# Reading a nanobody's interface with ribosomal protein uS15

The starting design is a 119-residue nanobody modelled against the helices of small ribosomal subunit protein uS15, from unclassified Elusimicrobiota.

Target sequence: MAITKEAKKTIIDEYRANPKDSGSSAVQIAILTRQIENLANHFKAASKDYASRQGLLKMVSRRKQLLNYLKKSSPERYQQIIQKLDLRK

Starting nanobody: EVQLLESGGGLVQPGGSLRLSCAASGRTSNILSLAWFRQAPGKERELVSEIIGSTFIYYADSVKGRFTISRDNSKNTLYLQMNSLKPEDTAVYYCNAFVLRDSELVNYWGQGTLVTVSS

Here is the predicted structure of the unmutated complex.
């Protein structure tokens, strides 16, 4: 589930609403999406036990919570993020 | 609240195929994972296959290559295509969902559908 400082900074720059925004829901959703993808890719080569299943579920749950918040607080931003990350559901 | 209803079980010969369905109804917008479990007589319930989120799919080693899990989000339905069935696959198959409810993960189960593989 590790993500490099460089990849995290790239995501922050791409998804921030302004130059000083590094903690918004959209930024957090984008970071979580990359972490989820990295963990899923790791599992293709690695362990098959369920210890990591719980970690994946927690990240997916946190992302859903942030998406729900964003949908209510900034519907326009929500639509942009859903499209950009291909998270339609 | 989410309700899960399985169908598609039955009696089939070794080498045959069945397709299980699990219809999800109720408040389905926050379903985070969908899974098939099975329980053979005298054995513990075991995970067969699971979809977590939109991209992660797991298969137990005993079914890998023979079973395919899929979902149809427009119908809120989970499927399990079971090919090359063996007597060892005989079990009650259960649909399972993890749902985000008020910041908690809540687990829901269907009632099960019986699959019997016998000559």
């Amino acid at each position: 589930m590790a993500i490099t400082k460089e990849a995290k900074k790239t995501i922050i720059d791409e998804y921030r609403a302004n130059p000083k925004d590094s903690g918004s829901s959209a930024v957090q959703i984008a970071i979580l999406t990359r972490q989820i993808e990295n963990l899923a890719n790791h599992f293709k080569a690695a362990s098959k036990d369920y210890a990591s299943r719980q970690g994946l579920l927690k990240m997916v749950s946190r992302r859903k919570q942030l998406l729900n918040y964003l949908k209510k607080s900034s519907p326009e931003r929500y639509q942009q993020i859903i499209q950009k990350l291909d998270l339609r559901k | 609240e989410v309700q899960l209803l399985e169908s598609g079980g039955g009696l089939v010969q070794p080498g045959g195929s069945l397709r299980l369905s699990c219809a999800a109804s109720g408040r389905t917008s926050n379903i985070l994972s969908l899974a098939w479990f099975r329980q053979a007589p005298g054995k513990e319930r075991e995970l067969v296959s699971e979809i977590i989120g939109s991209t992660f799919i797991y298969y137990a080693d005993s079914v890998k290559g023979r079973f395919t899990i899929s979902r149809d989000n427009s119908k809120n339905t989970l499927y399990l295509q079971m090919n090359s069935l063996k007597p060892e696959d005989t079990a009650v198959y259960y649909c399972n969902a993890f749902v985000l409810r008020d910041s908690e993960l809540v687990n829901y189960w269907g009632q099960g559908t019986l699959v019997t593989v016998s000559s």

Numbering runs sequentially along each chain, without an antibody scheme. In the binder's CDR2, Ile52 rests on target Leu56 and Leu57, Phe56 on Ala40, Phe43 and Leu56, and Ser54 on Lys89, while Glu50 forms a salt bridge with Arg53. From CDR1, Leu32 meets target Val60, Ser61 and Lys64. From CDR3, Leu100 covers target Lys64 and Gln65, and Leu105 touches Leu57.

All structures and effects on binding here are computed, not measured. Each variant is built on the best design so far, called the template, and compared with it.

## 1. I52T/G53L

What happens when I52T/G53L alters two CDR2 neighbors? The variant is predicted to bind more weakly. In the template, Ile52 lies against target Leu56 and Leu57, and Gly53 grazes Val60. The variant has no reliable pose, so a polar threonine or a crowding leucine could each be responsible.

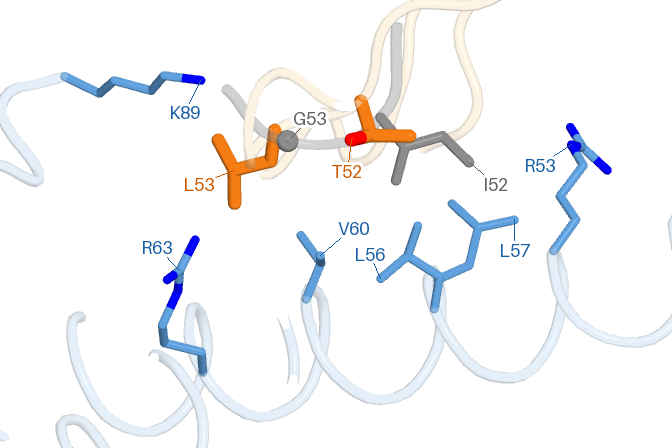
I52T/G53L is overlaid on the template's pose near target Leu56, Leu57 and Val60, with old side chains gray, new ones orange and target residues blue. Dashes in these pictures mark polar contacts in a single prediction; only those that persist from model to model count as bonds in the text.

## 2. Y58P

How does CDR2 take a proline through Y58P? The edit is predicted to impair binding. Binder Tyr58 has no steady target contact to lose, yet the variant's placement becomes uncertain. Proline may distort the local backbone.

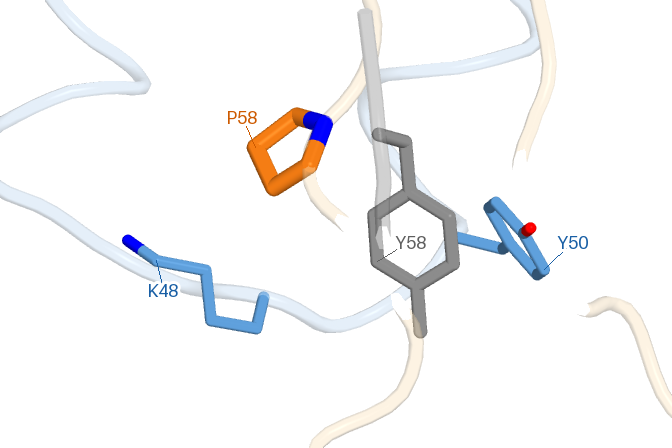
Y58P is overlaid on the template's pose near target Lys48 and Tyr50.

## 3. G53R/Y58I

Does CDR2 suit the charge and branching of G53R/Y58I? The result is a predicted loss. Binder Gly53 only brushes target Val60 and Tyr58 has no lasting partner. With no dependable pose for the variant, contacts cannot explain the loss.

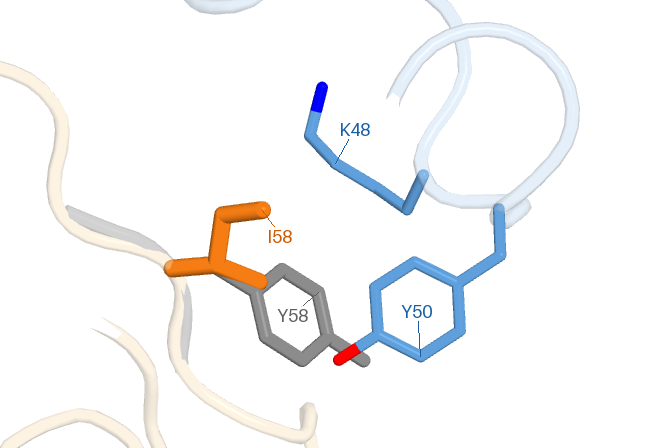
Y58I is overlaid on the template's pose near target Lys48 and Tyr50.

## 4. S54D/L100Q

What do the more polar side chains of S54D/L100Q bring? Predicted binding is about unchanged, and the template stays. Binder Asp54 scarcely reaches target Lys89, where serine packed, despite its opposite charge. Gln100 trades leucine's packing on target Lys64 and Gln65 for a hydrogen bond to Ser61. The edits may be individually mild or may offset each other.

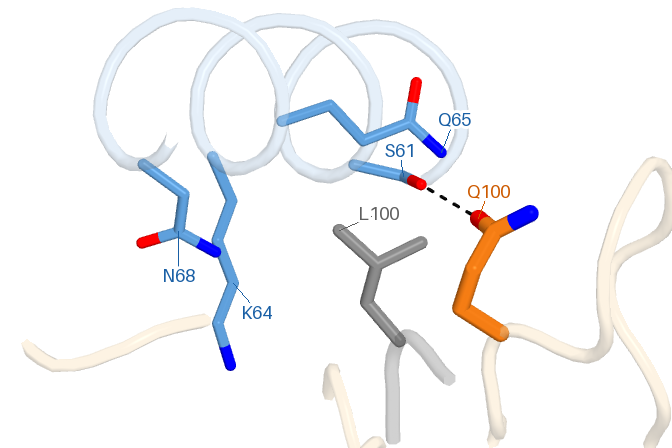
L100Q is shown with target Ser61, Lys64 and Gln65.

## 5. Y58F

How much does the hydroxyl removed by Y58F matter? The variant is predicted to bind far more tightly and becomes the template. Where tyrosine had no steady contact, binder Phe58 nestles against target Ala40, Phe43, Lys44 and Leu56. These offer a largely nonpolar surface, counting lysine's hydrocarbon stem, which probably accepts a bare ring more readily than a hydroxyl needing a partner. Binder Phe56 now lies on target Ile36, Glu37 and Ala40.

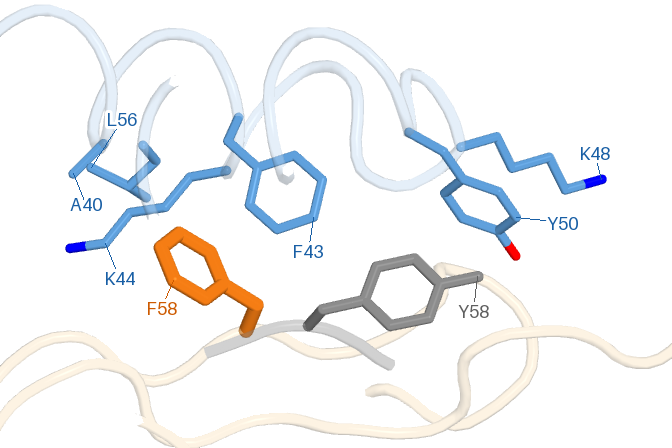
Y58F is shown with target Ala40, Phe43, Lys44 and Leu56.

## 6. S33D/Y59W

What follows when S33D/Y59W adds an acid to CDR1 and a larger ring to CDR2? A large loss is predicted. Binder Ser33 and Tyr59 only skim target Leu57 and Ser47, respectively, and the variant finds no convincing pose. A charge beside nonpolar Leu57 may be costly, but tryptophan's effect cannot be separated.

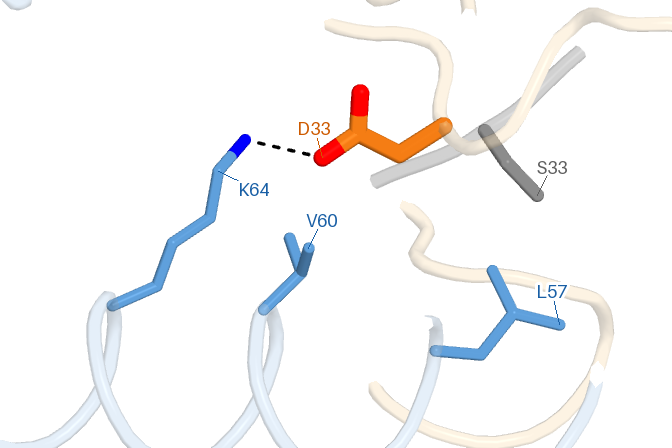
S33D is shown with target Leu57, Val60 and Lys64.

## 7. S33R/F56L

How does S33R/F56L fare, lengthening one side chain and shrinking another? It is expected to reduce affinity sharply. Binder Arg33 packs against target Leu57, while binder Leu56 keeps Ala40 and exchanges Ile36 and Glu37 for target Leu56. Elsewhere, binder Leu47 loses target Tyr50, Phe58 loses Lys44, and Leu105 loses Leu57. Arginine may displace its neighbors, although this pair cannot establish that.

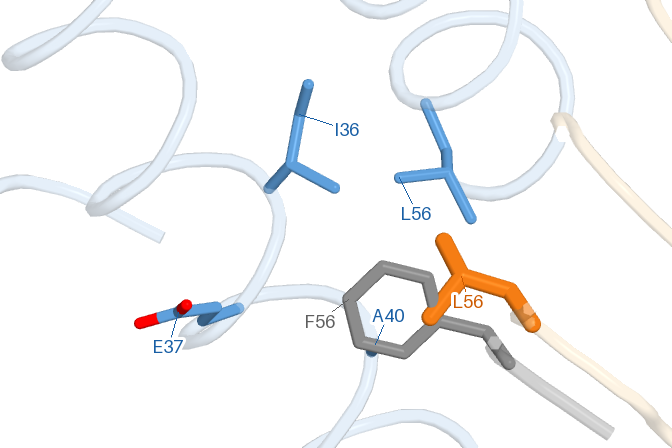
F56L is shown with target Ile36, Glu37, Ala40 and Leu56.

## 8. Y59D/L100V

What comes of the smaller side chains in Y59D/L100V? The pair is predicted to impair binding. Binder Asp59, like tyrosine, hardly meets target Ser47. Val100 gives up leucine's packing and merely grazes target Ser61 and Gln65. Binder Leu32 shifts from target Lys64 to Leu57, Phe98 gains Arg53, and Phe56 loses Glu37. These mixed changes leave the cause unclear.

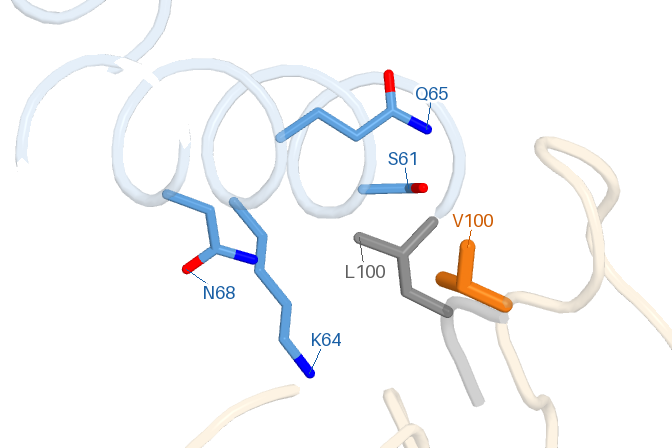
L100V is shown with target Ser61, Lys64 and Gln65.

## 9. L32Y/F58L

Can L32Y/F58L add a ring in CDR1 while removing one from CDR2? The variant is predicted to bind much more weakly. No trustworthy pose replaces the one with Leu32 on target Val60, Ser61 and Lys64 and Phe58 on the patch around Phe43. Tyrosine may be too bulky, leucine too small, or both.

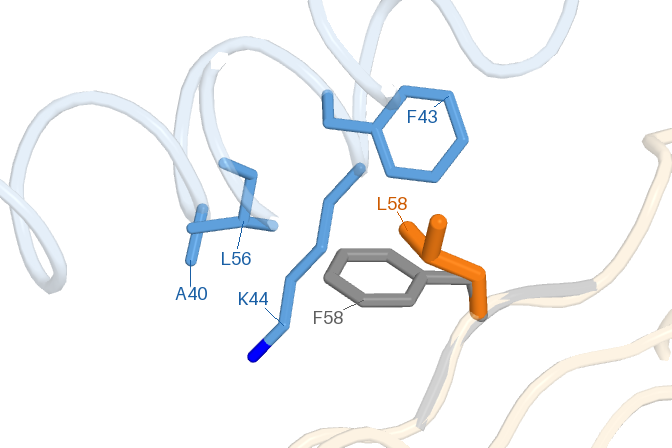
F58L is overlaid on the template's pose near target Ala40, Phe43, Lys44 and Leu56.

## 10. F58N

Could the amide introduced by F58N stand in for the ring? The edit gives a large predicted loss, with no settled pose. Small, polar asparagine presumably cannot reproduce phenylalanine's broad contact with target Ala40, Phe43, Lys44 and Leu56.

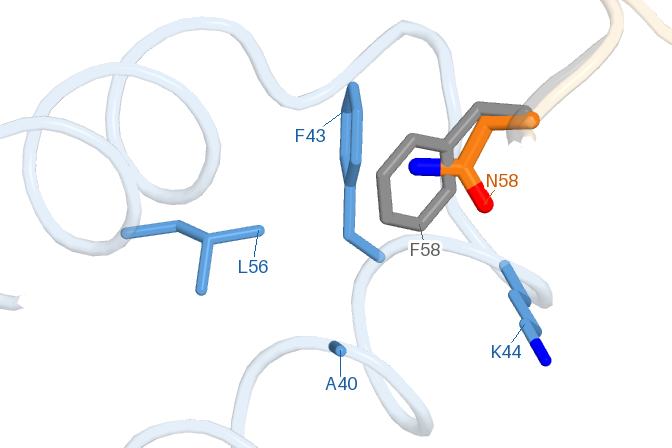
F58N is overlaid on the template's pose near target Ala40, Phe43, Lys44 and Leu56.

## 11. S103N

What does S103N do in CDR3? Expected affinity is essentially the same, so the template stands. Serine barely reaches target Gln65, whereas Asn103 packs against it and forms a hydrogen bond. That bond may do little more than replace bonds to water.

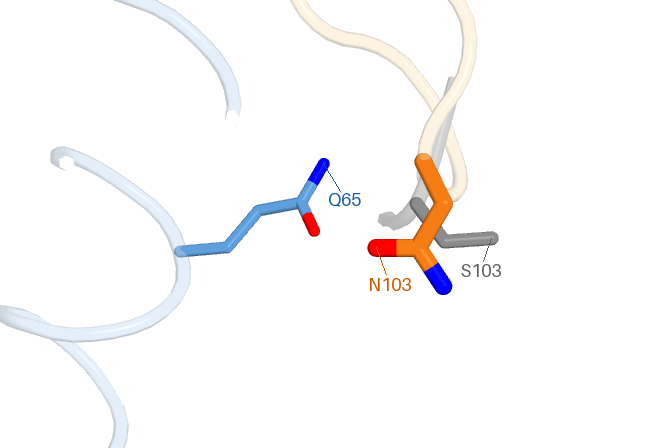
S103N is shown with target Gln65.

## 12. F58L/L100I

Is staying hydrophobic enough in F58L/L100I? The variant is predicted to bind far more weakly. Its pose is unresolved, leaving no assured replacement for Phe58 near target Phe43 or Leu100 on Lys64 and Gln65. Both F58L variants fare poorly, suggesting that the ring matters, though neither isolates the edit.

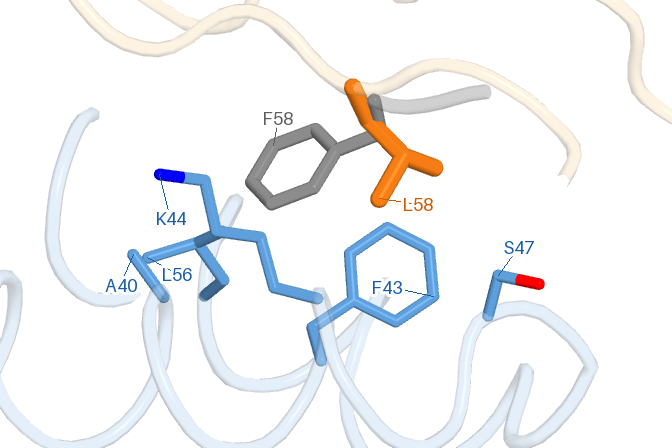
F58L is shown with target Ala40, Phe43, Lys44 and Leu56.

## 13. I52V

How sensitive is CDR2 to the single carbon removed by I52V? A steep loss is predicted, and the variant cannot be placed reliably. Binder Ile52 seems to need its full reach to cover target Leu56 and Leu57, which also fits the loss in the variant carrying the shorter threonine.

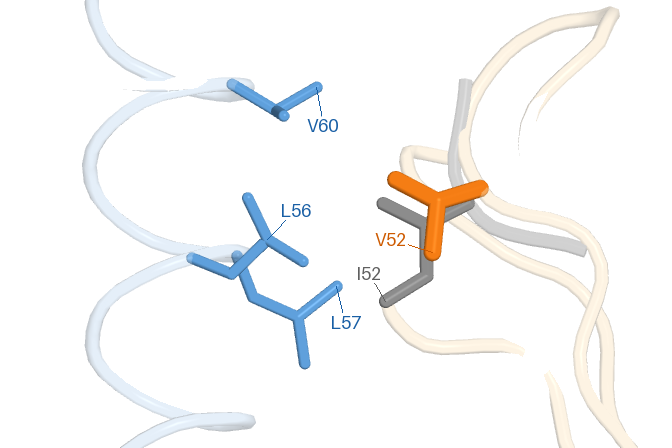
I52V is overlaid on the template's pose near target Leu56, Leu57 and Val60.

## 14. L32K/L105Q

What if L32K/L105Q makes two leucines polar? It is expected to reduce affinity greatly, and no clear pose emerges. In the template, Leu32 covers target Val60, Ser61 and Lys64, and Leu105 covers Leu57 and Ser61. Lost nonpolar packing or repulsion between binder Lys32 and target Lys64 could contribute.

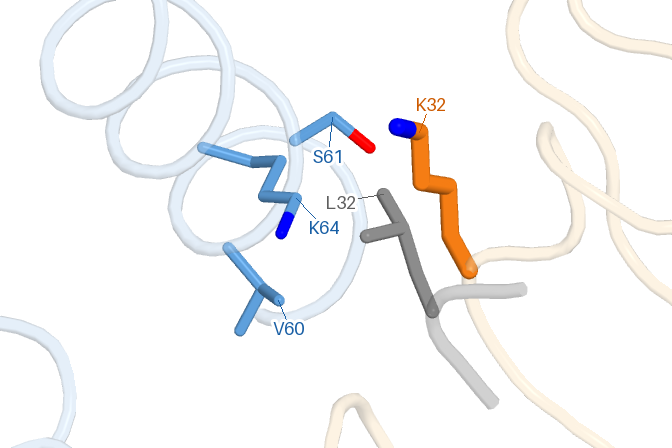
L32K is shown with target Val60, Ser61 and Lys64.

## 15. I31L/F56L

Where does I31L/F56L lead, with a new leucine in both CDR1 and CDR2? It is predicted to improve binding and becomes the template. Binder position 31 has no steady target contact before or after. Binder Leu56 keeps target Ala40 but releases Ile36 and Glu37, while Ile52 gains Val60. CDR2 may seat better, though neither edit can be credited alone. Tolerance of F56L here casts more suspicion on arginine in S33R/F56L.

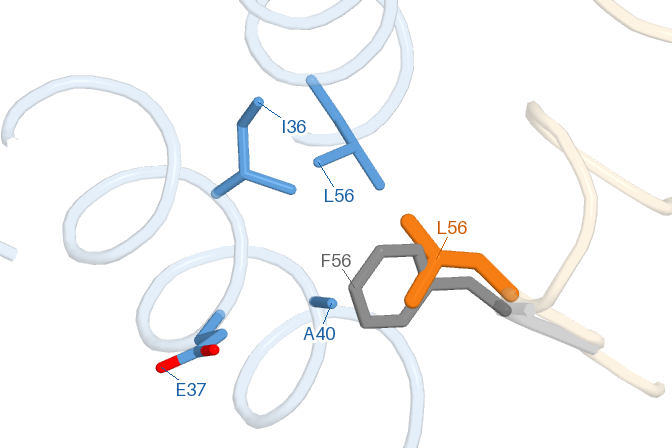
F56L is shown with target Ile36, Glu37 and Ala40.

## 16. F98A/L100G

What is the effect of trimming CDR3 with F98A/L100G? The variant is expected to enhance affinity and becomes the template. Phe98 packed on target Leu57, but Ala98 only brushes it and Arg53. Gly100 leaves target Lys64 and Gln65 and just skims Ser61. Binder Asp102 gains a backbone hydrogen bond to target Gln65, Leu105 moves from Ser61 to Gln54, and Leu32 loses Lys64. Less bulk and more flexibility may together let the loop settle differently.

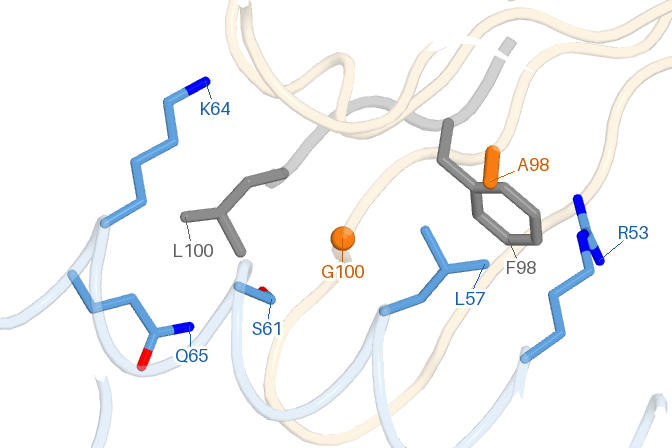
F98A/L100G is shown with target Arg53, Leu57, Ser61, Lys64 and Gln65.

## What this target wants

The best design carries I31L/F56L/Y58F/F98A/L100G. It is predicted to bind far more tightly than the start, with moderate confidence in its modelled interface.

Final nanobody: EVQLLESGGGLVQPGGSLRLSCAASGRTSNLLSLAWFRQAPGKERELVSEIIGSTLIFYADSVKGRFTISRDNSKNTLYLQMNSLKPEDTAVYYCNAAVGRDSELVNYWGQGTLVTVSS

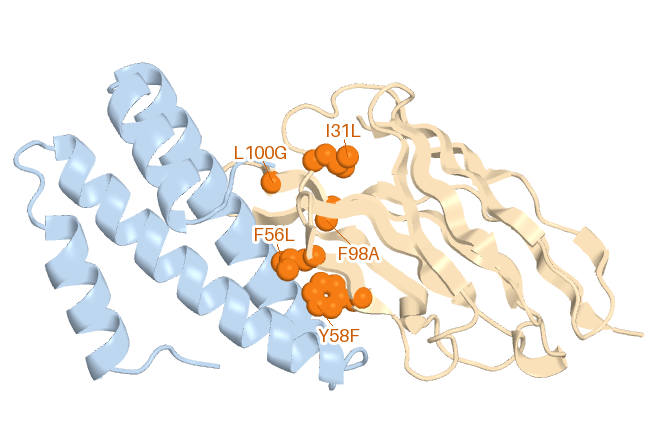
The final complex shows the target in pale blue, the binder in pale orange and side chains that differ from the start as orange spheres.

The predictions most clearly favor two binder residues: Phe58 against target Ala40, Phe43, Lys44 and Leu56, and Ile52 against target Leu56, Leu57 and Val60. With less direct support, they favor leucines at binder position 32, on target Val60 and Ser61, and position 105, on target Gln54, Leu57 and Lys58. Leucine suffices at binder position 56, and small residues are favored together at 98 and 100.

Other modelled contacts are never tested by edits. Binder Glu50 forms a salt bridge with target Arg53, which also meets Phe37 and Asn96. Binder Leu47 lies on target Phe43 and Tyr50, while Ser29 and Asn30 hydrogen-bond to target Lys64.

The predictions argue against polar or nonaromatic side chains at binder position 58 and shorter ones at 52. On the evidence of paired edits only, they also discourage charge at 32 or 33 and larger residues at 53. An added hydrogen bond at the edge, as with Asn103, need not improve predicted binding.